Designing an antibody against receptor-type tyrosine-protein phosphatase beta

The surface this antibody covers is a patch of beta strands and adjoining loops on a fibronectin type-III domain of human receptor-type tyrosine-protein phosphatase beta. A histidine and a serine sit in a short loop, and the strands present a phenylalanine and a methionine among mostly polar neighbours.

The target sequence is: AVKNIHISPNGATDSLTVNWTPGGGDVDSYTVSAFRHSQKVDSQTIPKHVFEHTFHRLEAGEQYQIMIASVSGSLKNQINVVGRTVPASVQGV

The starting antibody Fv is: VH: QITLKESGPTLVKPTQTLTLTCTFSGFPPDLQFIVDSWIRQPPGKALEWLALISWDDHKANNPSLKSRLTVTKDTSKNQVVLTMTNMDPVDTATYYCARRDLTDNKDYWGQGTLVTVSS VL: DIQMTQSPSSLSTSVGDRVTITCRASQGVRKYLAWYQQKPGKAPKLLIYEATNLQSGVASRFSGSGSGTDFTFTISSLQPEDVATYFCQQLFKEPLTFGQGTKLEIK

The predicted pose of the binder on its target:
Amino acid sequence: AVKNIHISPNGATDSLTVNWTPGGGDVDSYTVSAFRHSQKVDSQTIPKHVFEHTFHRLEAGEQYQIMIASVSGSLKNQINVVGRTVPASVQGV
Amino acid sequence: QITLKESGPTLVKPTQTLTLTCTFSGFPPDLQFIVDSWIRQPPGKALEWLALISWDDHKANNPSLKSRLTVTKDTSKNQVVLTMTNMDPVDTATYYCARRDLTDNKDYWGQGTLVTVSS
Amino acid sequence: DIQMTQSPSSLSTSVGDRVTITCRASQGVRKYLAWYQQKPGKAPKLLIYEATNLQSGVASRFSGSGSGTDFTFTISSLQPEDVATYFCQQLFKEPLTFGQGTKLEIK
Repeated sequence: AVKNIHISPNGATDSLTVNWTPGGGDVDSYTVSAFRHSQKVDSQTIPKHVFEHTFHRLEAGEQYQIMIASVSGSLKNQINVVGRTVPASVQGV
Repeated sequence: QITLKESGPTLVKPTQTLTLTCTFSGFPPDLQFIVDSWIRQPPGKALEWLALISWDDHKANNPSLKSRLTVTKDTSKNQVVLTMTNMDPVDTATYYCARRDLTDNKDYWGQGTLVTVSS
Repeated sequence: DIQMTQSPSSLSTSVGDRVTITCRASQGVRKYLAWYQQKPGKAPKLLIYEATNLQSGVASRFSGSGSGTDFTFTISSLQPEDVATYFCQQLFKEPLTFGQGTKLEIK
């Protein structure tokens, strides 16, 4: 499984950035996925030398479950973290 | 072998409460990222989504049925339970439970159980 | 609630023909649309998830396209075993509504 996972909206209402370090062993790729309750919101295959991904077009002020899986052939090892987008601002005049 | 089985009464009288149980067999314990749903189908008509309960205890009910629906789970028994109050003859339908695994998009359905509501 | 409108409601065509069924959402649902096949007396079977992805074990003659509000389900060459009712379902926003269904028959 990957280590040193950090997830942050970086001030955004509609995105979350996750980064990690490799857990060890040979990795062919990573699969990163975002879930909101009953829905897989996004899933991407990440090259083995990339350790960051930003999920876009998320709902403001919502909690997301993020899965990061290390993939080697038919083997997977995953870890899950929780992130939250910034709530939307009240529109002022 | 993976199976889902709906169980409960097949005949209920108007105004009674229906309780249906979906029993899951053949799944690993402590499964994450799954969504369990109840769907019904009146004879010869369209599918109607009723309710769901997710691995993280999120619940949702079809608002057209207002407060008539309650969905719960008992992880120790591998069961999800639908309770529907104030049954009426228009609620006569085949009731299905289904599980969706969000990680691989595999979908599992029970065979359905016909519930007839009549006086 | 997001309404899902399928068209046509029924269709009768010949073996080997191309079949097209459409599904329109009253609000955008992005890619979160599924297509199901239901044969008489059976539970629905998922054919297409996320609008375009073929479920494992499903024949390659089935396909899906579209995003947002307008979706199309296609059978490239109709086979006798494809006689069924087909449903779309949006999975974007609860309640996770189904279309009214399209009954497919062979002439």

Antibody residues carry H: for the heavy chain or L: for the light chain, and target residues have no prefix. Numbering is sequential along each chain. All structures and effects on binding here are computed, not measured, and may be mistaken. Each variant is built on and compared with the baseline, the best design so far.

What happens with H:Asp56Ser, which shortens a CDR-H2 residue hydrogen-bonded to the target's His37? Predicted binding is essentially unchanged, and the baseline stays. The serine only grazes Gln65, and the bond to His37 disappears, as does one from H:Gln32 to Asn80. Neither seems indispensable in this setting.

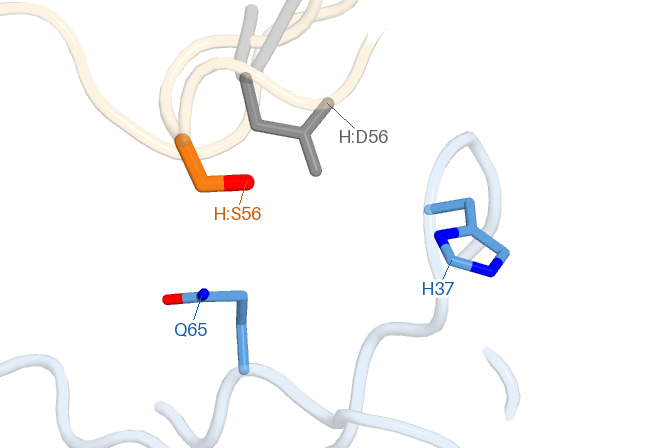
H:Asp56Ser beside His37 and Gln65, with the old side chain gray, the new one orange and target residues blue. Dashes in these pictures mark polar contacts in a single prediction; some don't hold up in repeat predictions, and the text doesn't count them.

In CDR-H1, H:Phe33 rests against Phe35 and Asn80, and H:Val35 against Ser38. How does H:Phe33Tyr + H:Val35Ala fare? The pair is predicted to be tolerated, without gain, and is not kept. The tyrosine contacts Phe35 and Met67 and hydrogen-bonds to Asn80, while the alanine still reaches Ser38. Lost bonds from H:Gln32 to Asn80 and from the H:Leu102 backbone to Lys40 may offset the new contacts.

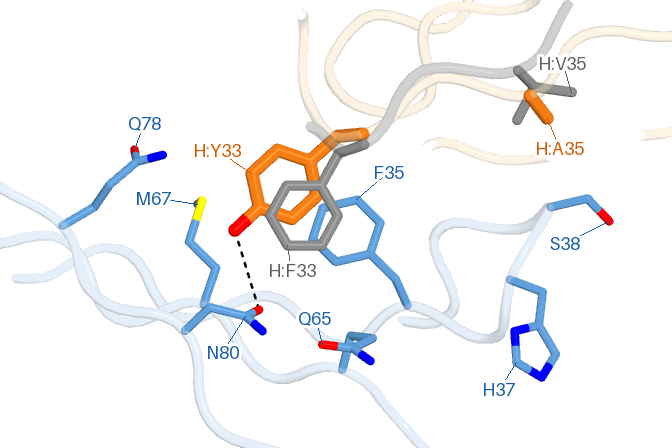
H:Phe33Tyr + H:Val35Ala among target residues including Phe35, Ser38, Met67 and Asn80.

What about H:Lys106Arg, at a CDR-H3 position with no lasting target contact? Predicted binding is about the same, so the lysine stays. Arginine keeps the positive charge and does not engage the target either, which probably explains the result.

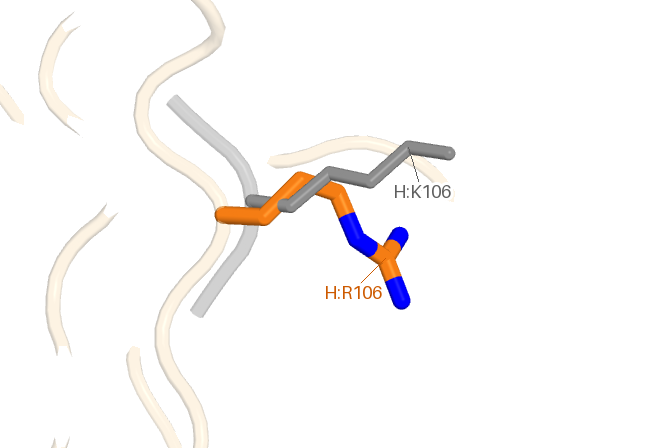
H:Lys106Arg, with no target residue near enough to be drawn.

H:Trp55 in CDR-H2 lies against His37 and Gln65. What follows from H:Trp55Thr? The variant is predicted to bind more weakly and is dropped. Its position on the target cannot be modelled reliably, so its contacts are unknown. A small threonine plausibly cannot cover the surface that the broad indole ring does.

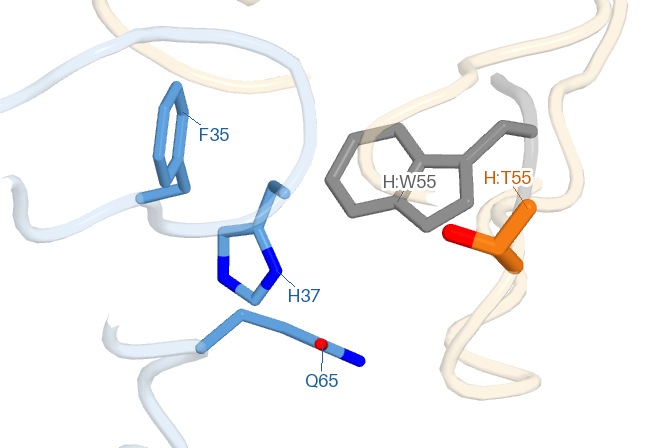
H:Trp55Thr with Phe35, His37 and Gln65.

In CDR-L1, L:Tyr32 contacts Gln39 and Val41 and hydrogen-bonds to the Val41 backbone, while L:Leu91 in CDR-L3 brushes Gln39. What would you expect of L:Tyr32Phe + L:Leu91Arg? Predicted binding is improved, and this becomes the baseline. The phenylalanine only skims Gln39, Lys40 and Val41, and the arginine just reaches Gln39. H:Asp56 gains a bond to the His37 backbone, but bonds from the H:Thr103 backbone to Lys40 and from L:Arg30 to the Arg57 backbone are lost. These contacts do not explain the gain, and neither edit can be credited alone.

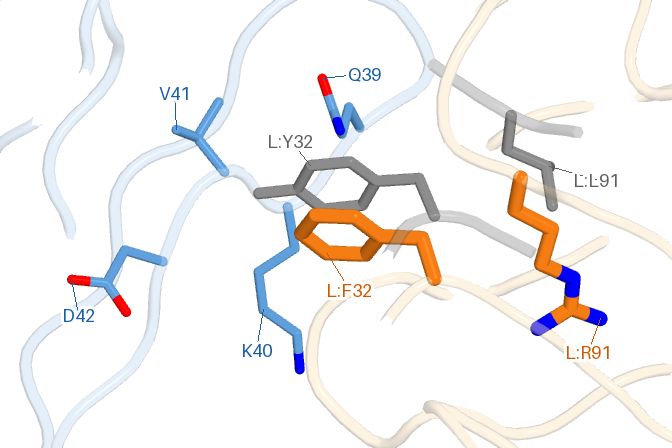
L:Tyr32Phe + L:Leu91Arg with Gln39, Lys40, Val41 and Asp42.

Now that H:Asp56 bonds to both the side chain and backbone of His37, what does H:Asp56Leu do? The edit is predicted to be damaging, and the aspartate stays. Leucine settles against Gln65 and H:Arg100 gains a bond to Gln39, but H:Phe33 loses Gln65, H:Leu102 loses Gln39 and H:Thr103 loses Phe35. Since serine was tolerated, albeit on an earlier baseline, nonpolar bulk disturbing the fit may matter as well as the missing bonds.

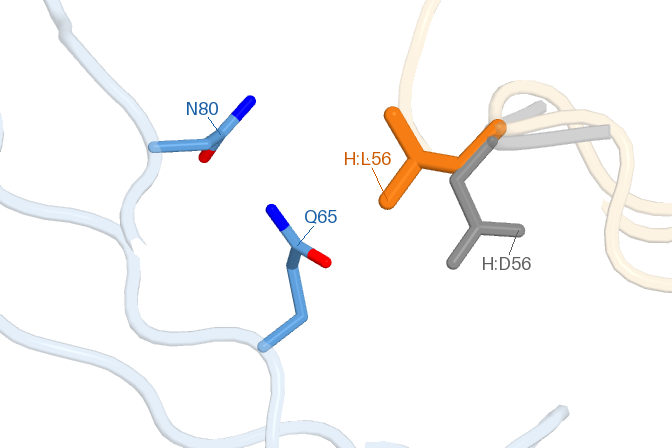
H:Asp56Leu with Gln65 and Asn80, the old binder laid onto the new pose.

L:Arg30 lies against the similarly charged Arg57, and L:Phe32 lightly touches Gln39 through Val41. Where does L:Arg30Lys + L:Phe32Tyr lead? Predicted binding is reduced, so neither edit is kept. The lysine makes no stable contact, and the restored tyrosine meets Gln39 without recovering its bond to Val41. The H:Thr103 backbone regains Lys40, but H:Asp56 loses its bonds to His37 and H:Leu52 leaves Ser38. A looser hold on that target loop may be the cause.

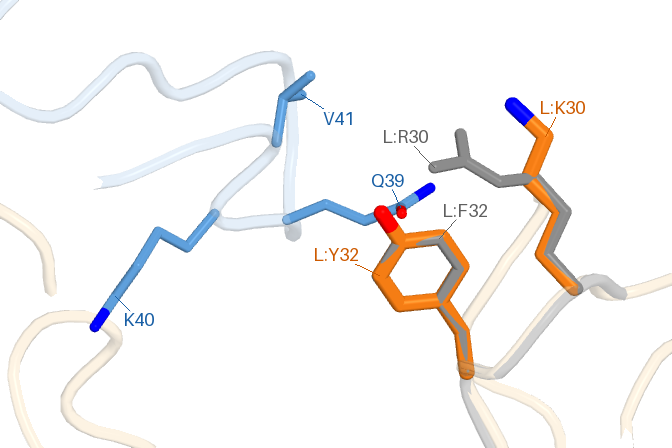
L:Arg30Lys + L:Phe32Tyr with Gln39, Lys40 and Val41, the old binder laid onto the new pose.

H:Asn105 in CDR-H3 makes only glancing contact with Lys40. What comes of H:Asn105Trp? This variant is predicted to bind more weakly and is set aside. Tryptophan touches Lys40 just as faintly, while H:Asp56 loses its bond to the His37 backbone and H:Thr103 comes off Phe35. The large ring seems to unsettle other contacts while adding little of its own.

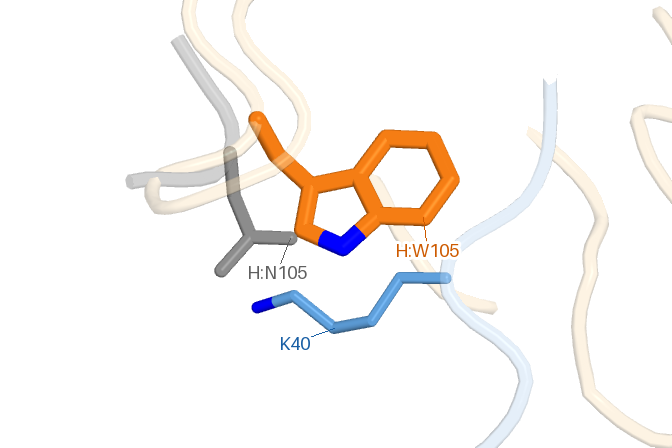
H:Asn105Trp beside Lys40.

In the same loop, H:Thr103 sits against Phe35. What if H:Thr103Val exchanges its hydroxyl for a methyl group? The variant is predicted to bind more tightly and becomes the baseline. Valine contacts both Phe35 and Met67, its backbone bonds to Lys40, and H:Ser54 now meets His37. A nonpolar side chain of nearly the same shape probably suits this hydrophobic patch better.

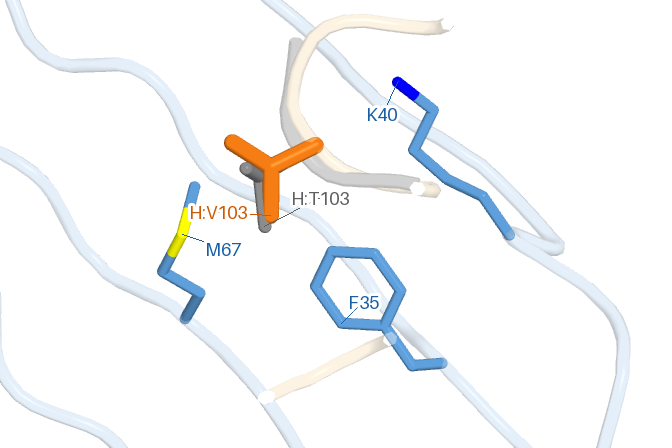
H:Thr103Val with Phe35, Lys40 and Met67.

Back in CDR-H2, H:Leu52 contacts Ser38 and H:Asp56 bonds to His37. How does H:Leu52Ile + H:Asp56Asn compare? The pair is predicted to be damaging, and the baseline stands. Isoleucine scarcely reaches Ser38, and asparagine gives up His37 for a faint touch on Gln65. H:Phe33 trades Gln65 for Met67, H:Ser54 loses His37 and H:Val103 loses Phe35. Altered branching, lost charge or both may spoil the fit around the target loop.

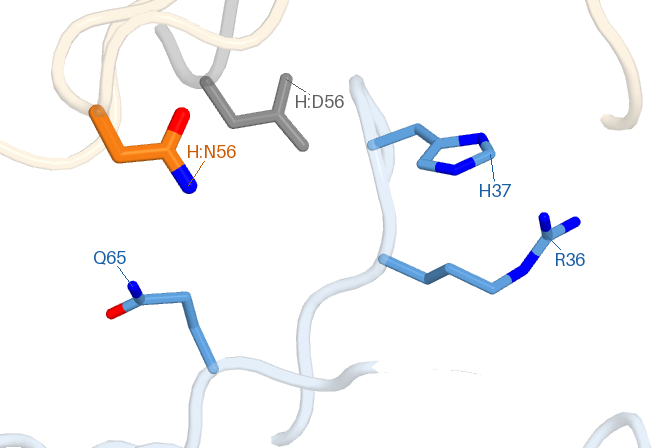
H:Asp56Asn with Arg36, His37 and Gln65.

H:Asp30 in CDR-H1 has no regular partner on the target, and L:Phe92 in CDR-L3 grazes Gln39. What is the effect of H:Asp30Gly + L:Phe92Gly? It is predicted to be advantageous, and both edits enter the baseline. H:Gly30 still has no steady contact, but the L:Gly92 backbone hydrogen-bonds to Gln39. Removing the ring may let the main chain approach, though the two edits' contributions cannot be separated.

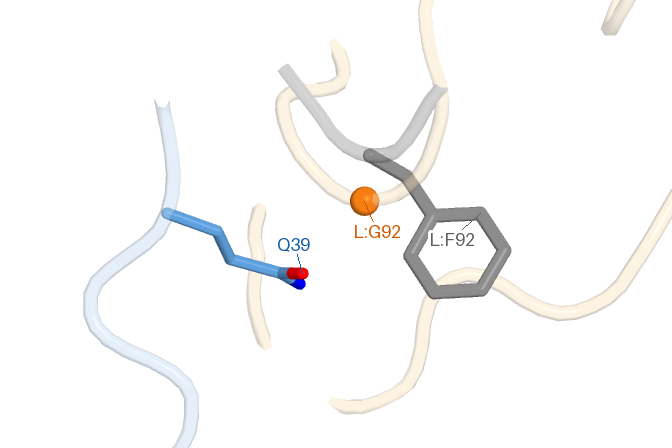
L:Phe92Gly beside Gln39.

H:Gln32 in CDR-H1 hydrogen-bonds to Asn80. What does a negative charge do here, in H:Gln32Glu? Predicted binding is about level, and the glutamine stays. Glutamate bonds to both Gln78 and Asn80, H:Arg100 bonds to the Ser38 backbone, and L:Phe32 closes onto Gln39. The cost of stripping water from a carboxylate may cancel these additions.

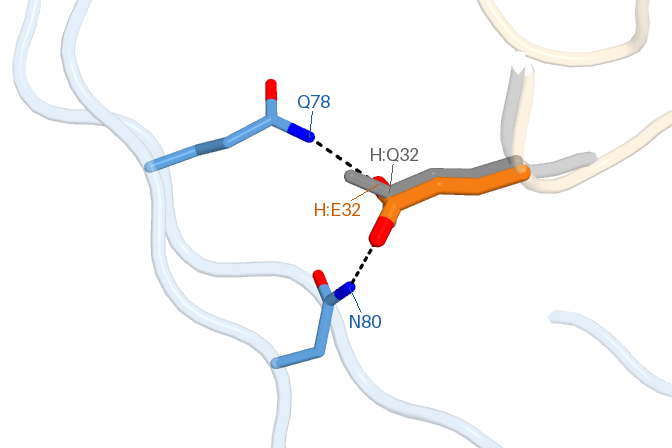
H:Gln32Glu with Gln78 and Asn80.

In CDR-H3, H:Arg100 brushes Ser38, while H:Leu102 lies against Phe35 and Gln39 and bonds through its backbone to Lys40. What do you make of H:Arg100Gln + H:Leu102Ile? The variant is predicted to bind far more weakly and is discarded. The glutamine finds no steady partner, and the isoleucine keeps only Phe35. H:Ser54 loses His37, and H:Trp55 loses both Arg36 and its bond to the His37 backbone. Branching near the main chain may disrupt the fit at H:102, but losing the arginine could matter too.

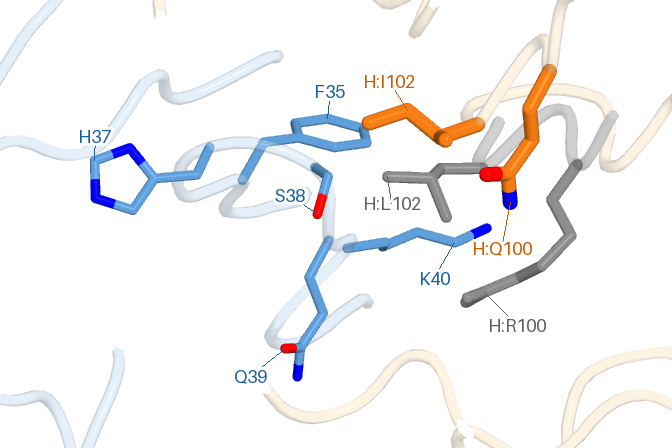
H:Arg100Gln + H:Leu102Ile with Phe35, His37, Ser38, Gln39 and Lys40.

H:His58 in CDR-H2 rests on His37, and H:Val103 engages Phe35, Met67 and Lys40. How does H:His58Tyr + H:Val103Ile turn out? Predicted binding is reduced, and the baseline holds. Tyrosine still meets His37, but isoleucine retains only Met67. H:Ser54 leaves His37, and H:Trp55 and H:Asp56 lose their bonds to its backbone. Both replacements are larger, and either may crowd a close fit.

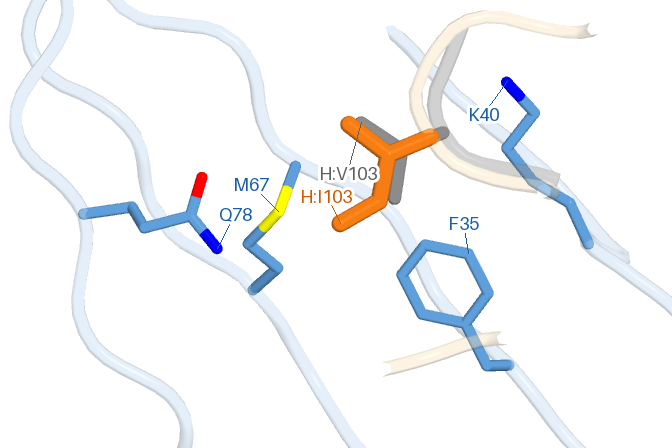
H:Val103Ile with Phe35, Lys40, Met67 and Gln78.

With H:Leu102 against Phe35 and Gln39 and its backbone bonded to Lys40, what happens in H:Leu102Glu? The edit is predicted to be severely damaging and is not kept. Glutamate contacts Phe35 and forms a salt bridge with Lys40, but the backbone bond is gone and the antibody shifts. H:Trp55 and H:Asp56 pick up Ser38 as H:Val35 loses it, H:Phe33 moves from Gln65 to Met67, and H:Gln32 releases Asn80. The salt bridge probably cannot repay the cost of placing a charge against Phe35 and rearranging the interface.

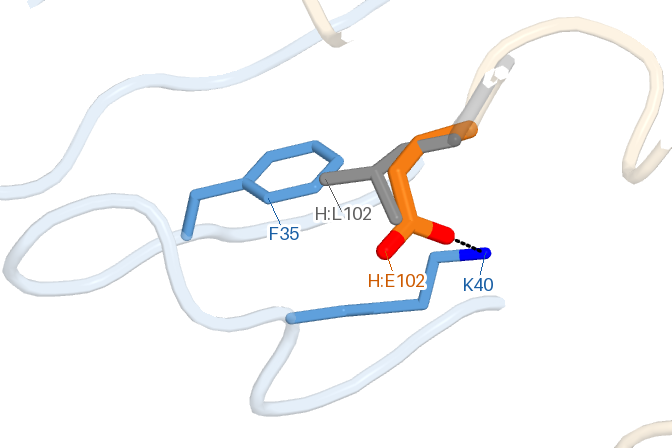
H:Leu102Glu with Phe35 and Lys40, the old binder laid onto the new pose.

The best design overall carries H:Asp30Gly + H:Thr103Val + L:Tyr32Phe + L:Leu91Arg + L:Phe92Gly. It is predicted to bind far more tightly than the start, and its interface is modelled with confidence.

Its sequence is: VH: QITLKESGPTLVKPTQTLTLTCTFSGFPPGLQFIVDSWIRQPPGKALEWLALISWDDHKANNPSLKSRLTVTKDTSKNQVVLTMTNMDPVDTATYYCARRDLVDNKDYWGQGTLVTVSS VL: DIQMTQSPSSLSTSVGDRVTITCRASQGVRKFLAWYQQKPGKAPKLLIYEATNLQSGVASRFSGSGSGTDFTFTISSLQPEDVATYFCQQRGKEPLTFGQGTKLEIK

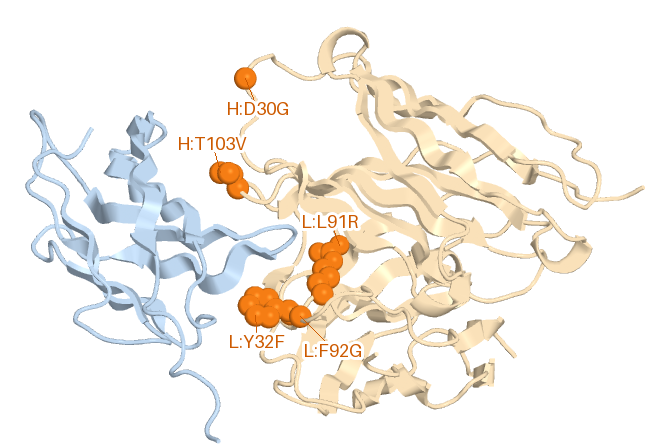
The whole final complex, with the target pale blue, the binder pale orange and side chains that differ from the start as orange spheres.

So what does this target want from a binder? Over Phe35 and Met67, the predictions favor closely fitted nonpolar side chains, H:Leu102 and H:Val103, with their backbones bonded to Lys40 and an aromatic ring at H:33 also covering Phe35. Around His37 they favor the broad H:Trp55 and a small polar residue such as H:Asp56, supported by H:Ser54 and H:His58. Hydrogen bonds from H:Gln32 to Asn80, H:Asn105 to Lys40, L:Glu94 to Ser38 and the L:Gly92 backbone to Gln39 fill out the interface, and L:Phe32 covers Val41. The retained light-chain edits and H:Gly30 are supported only in the pairs in which they were tried.

The predictions argue against a negative charge at H:102, a much smaller residue at H:55, and nonpolar bulk at H:56 or H:105. Isoleucine at H:52, H:102 or H:103 also deserves caution, though each came with a second edit. Above all, they favor preserving the fit around Phe35 and His37 over simply adding hydrogen bonds or salt bridges.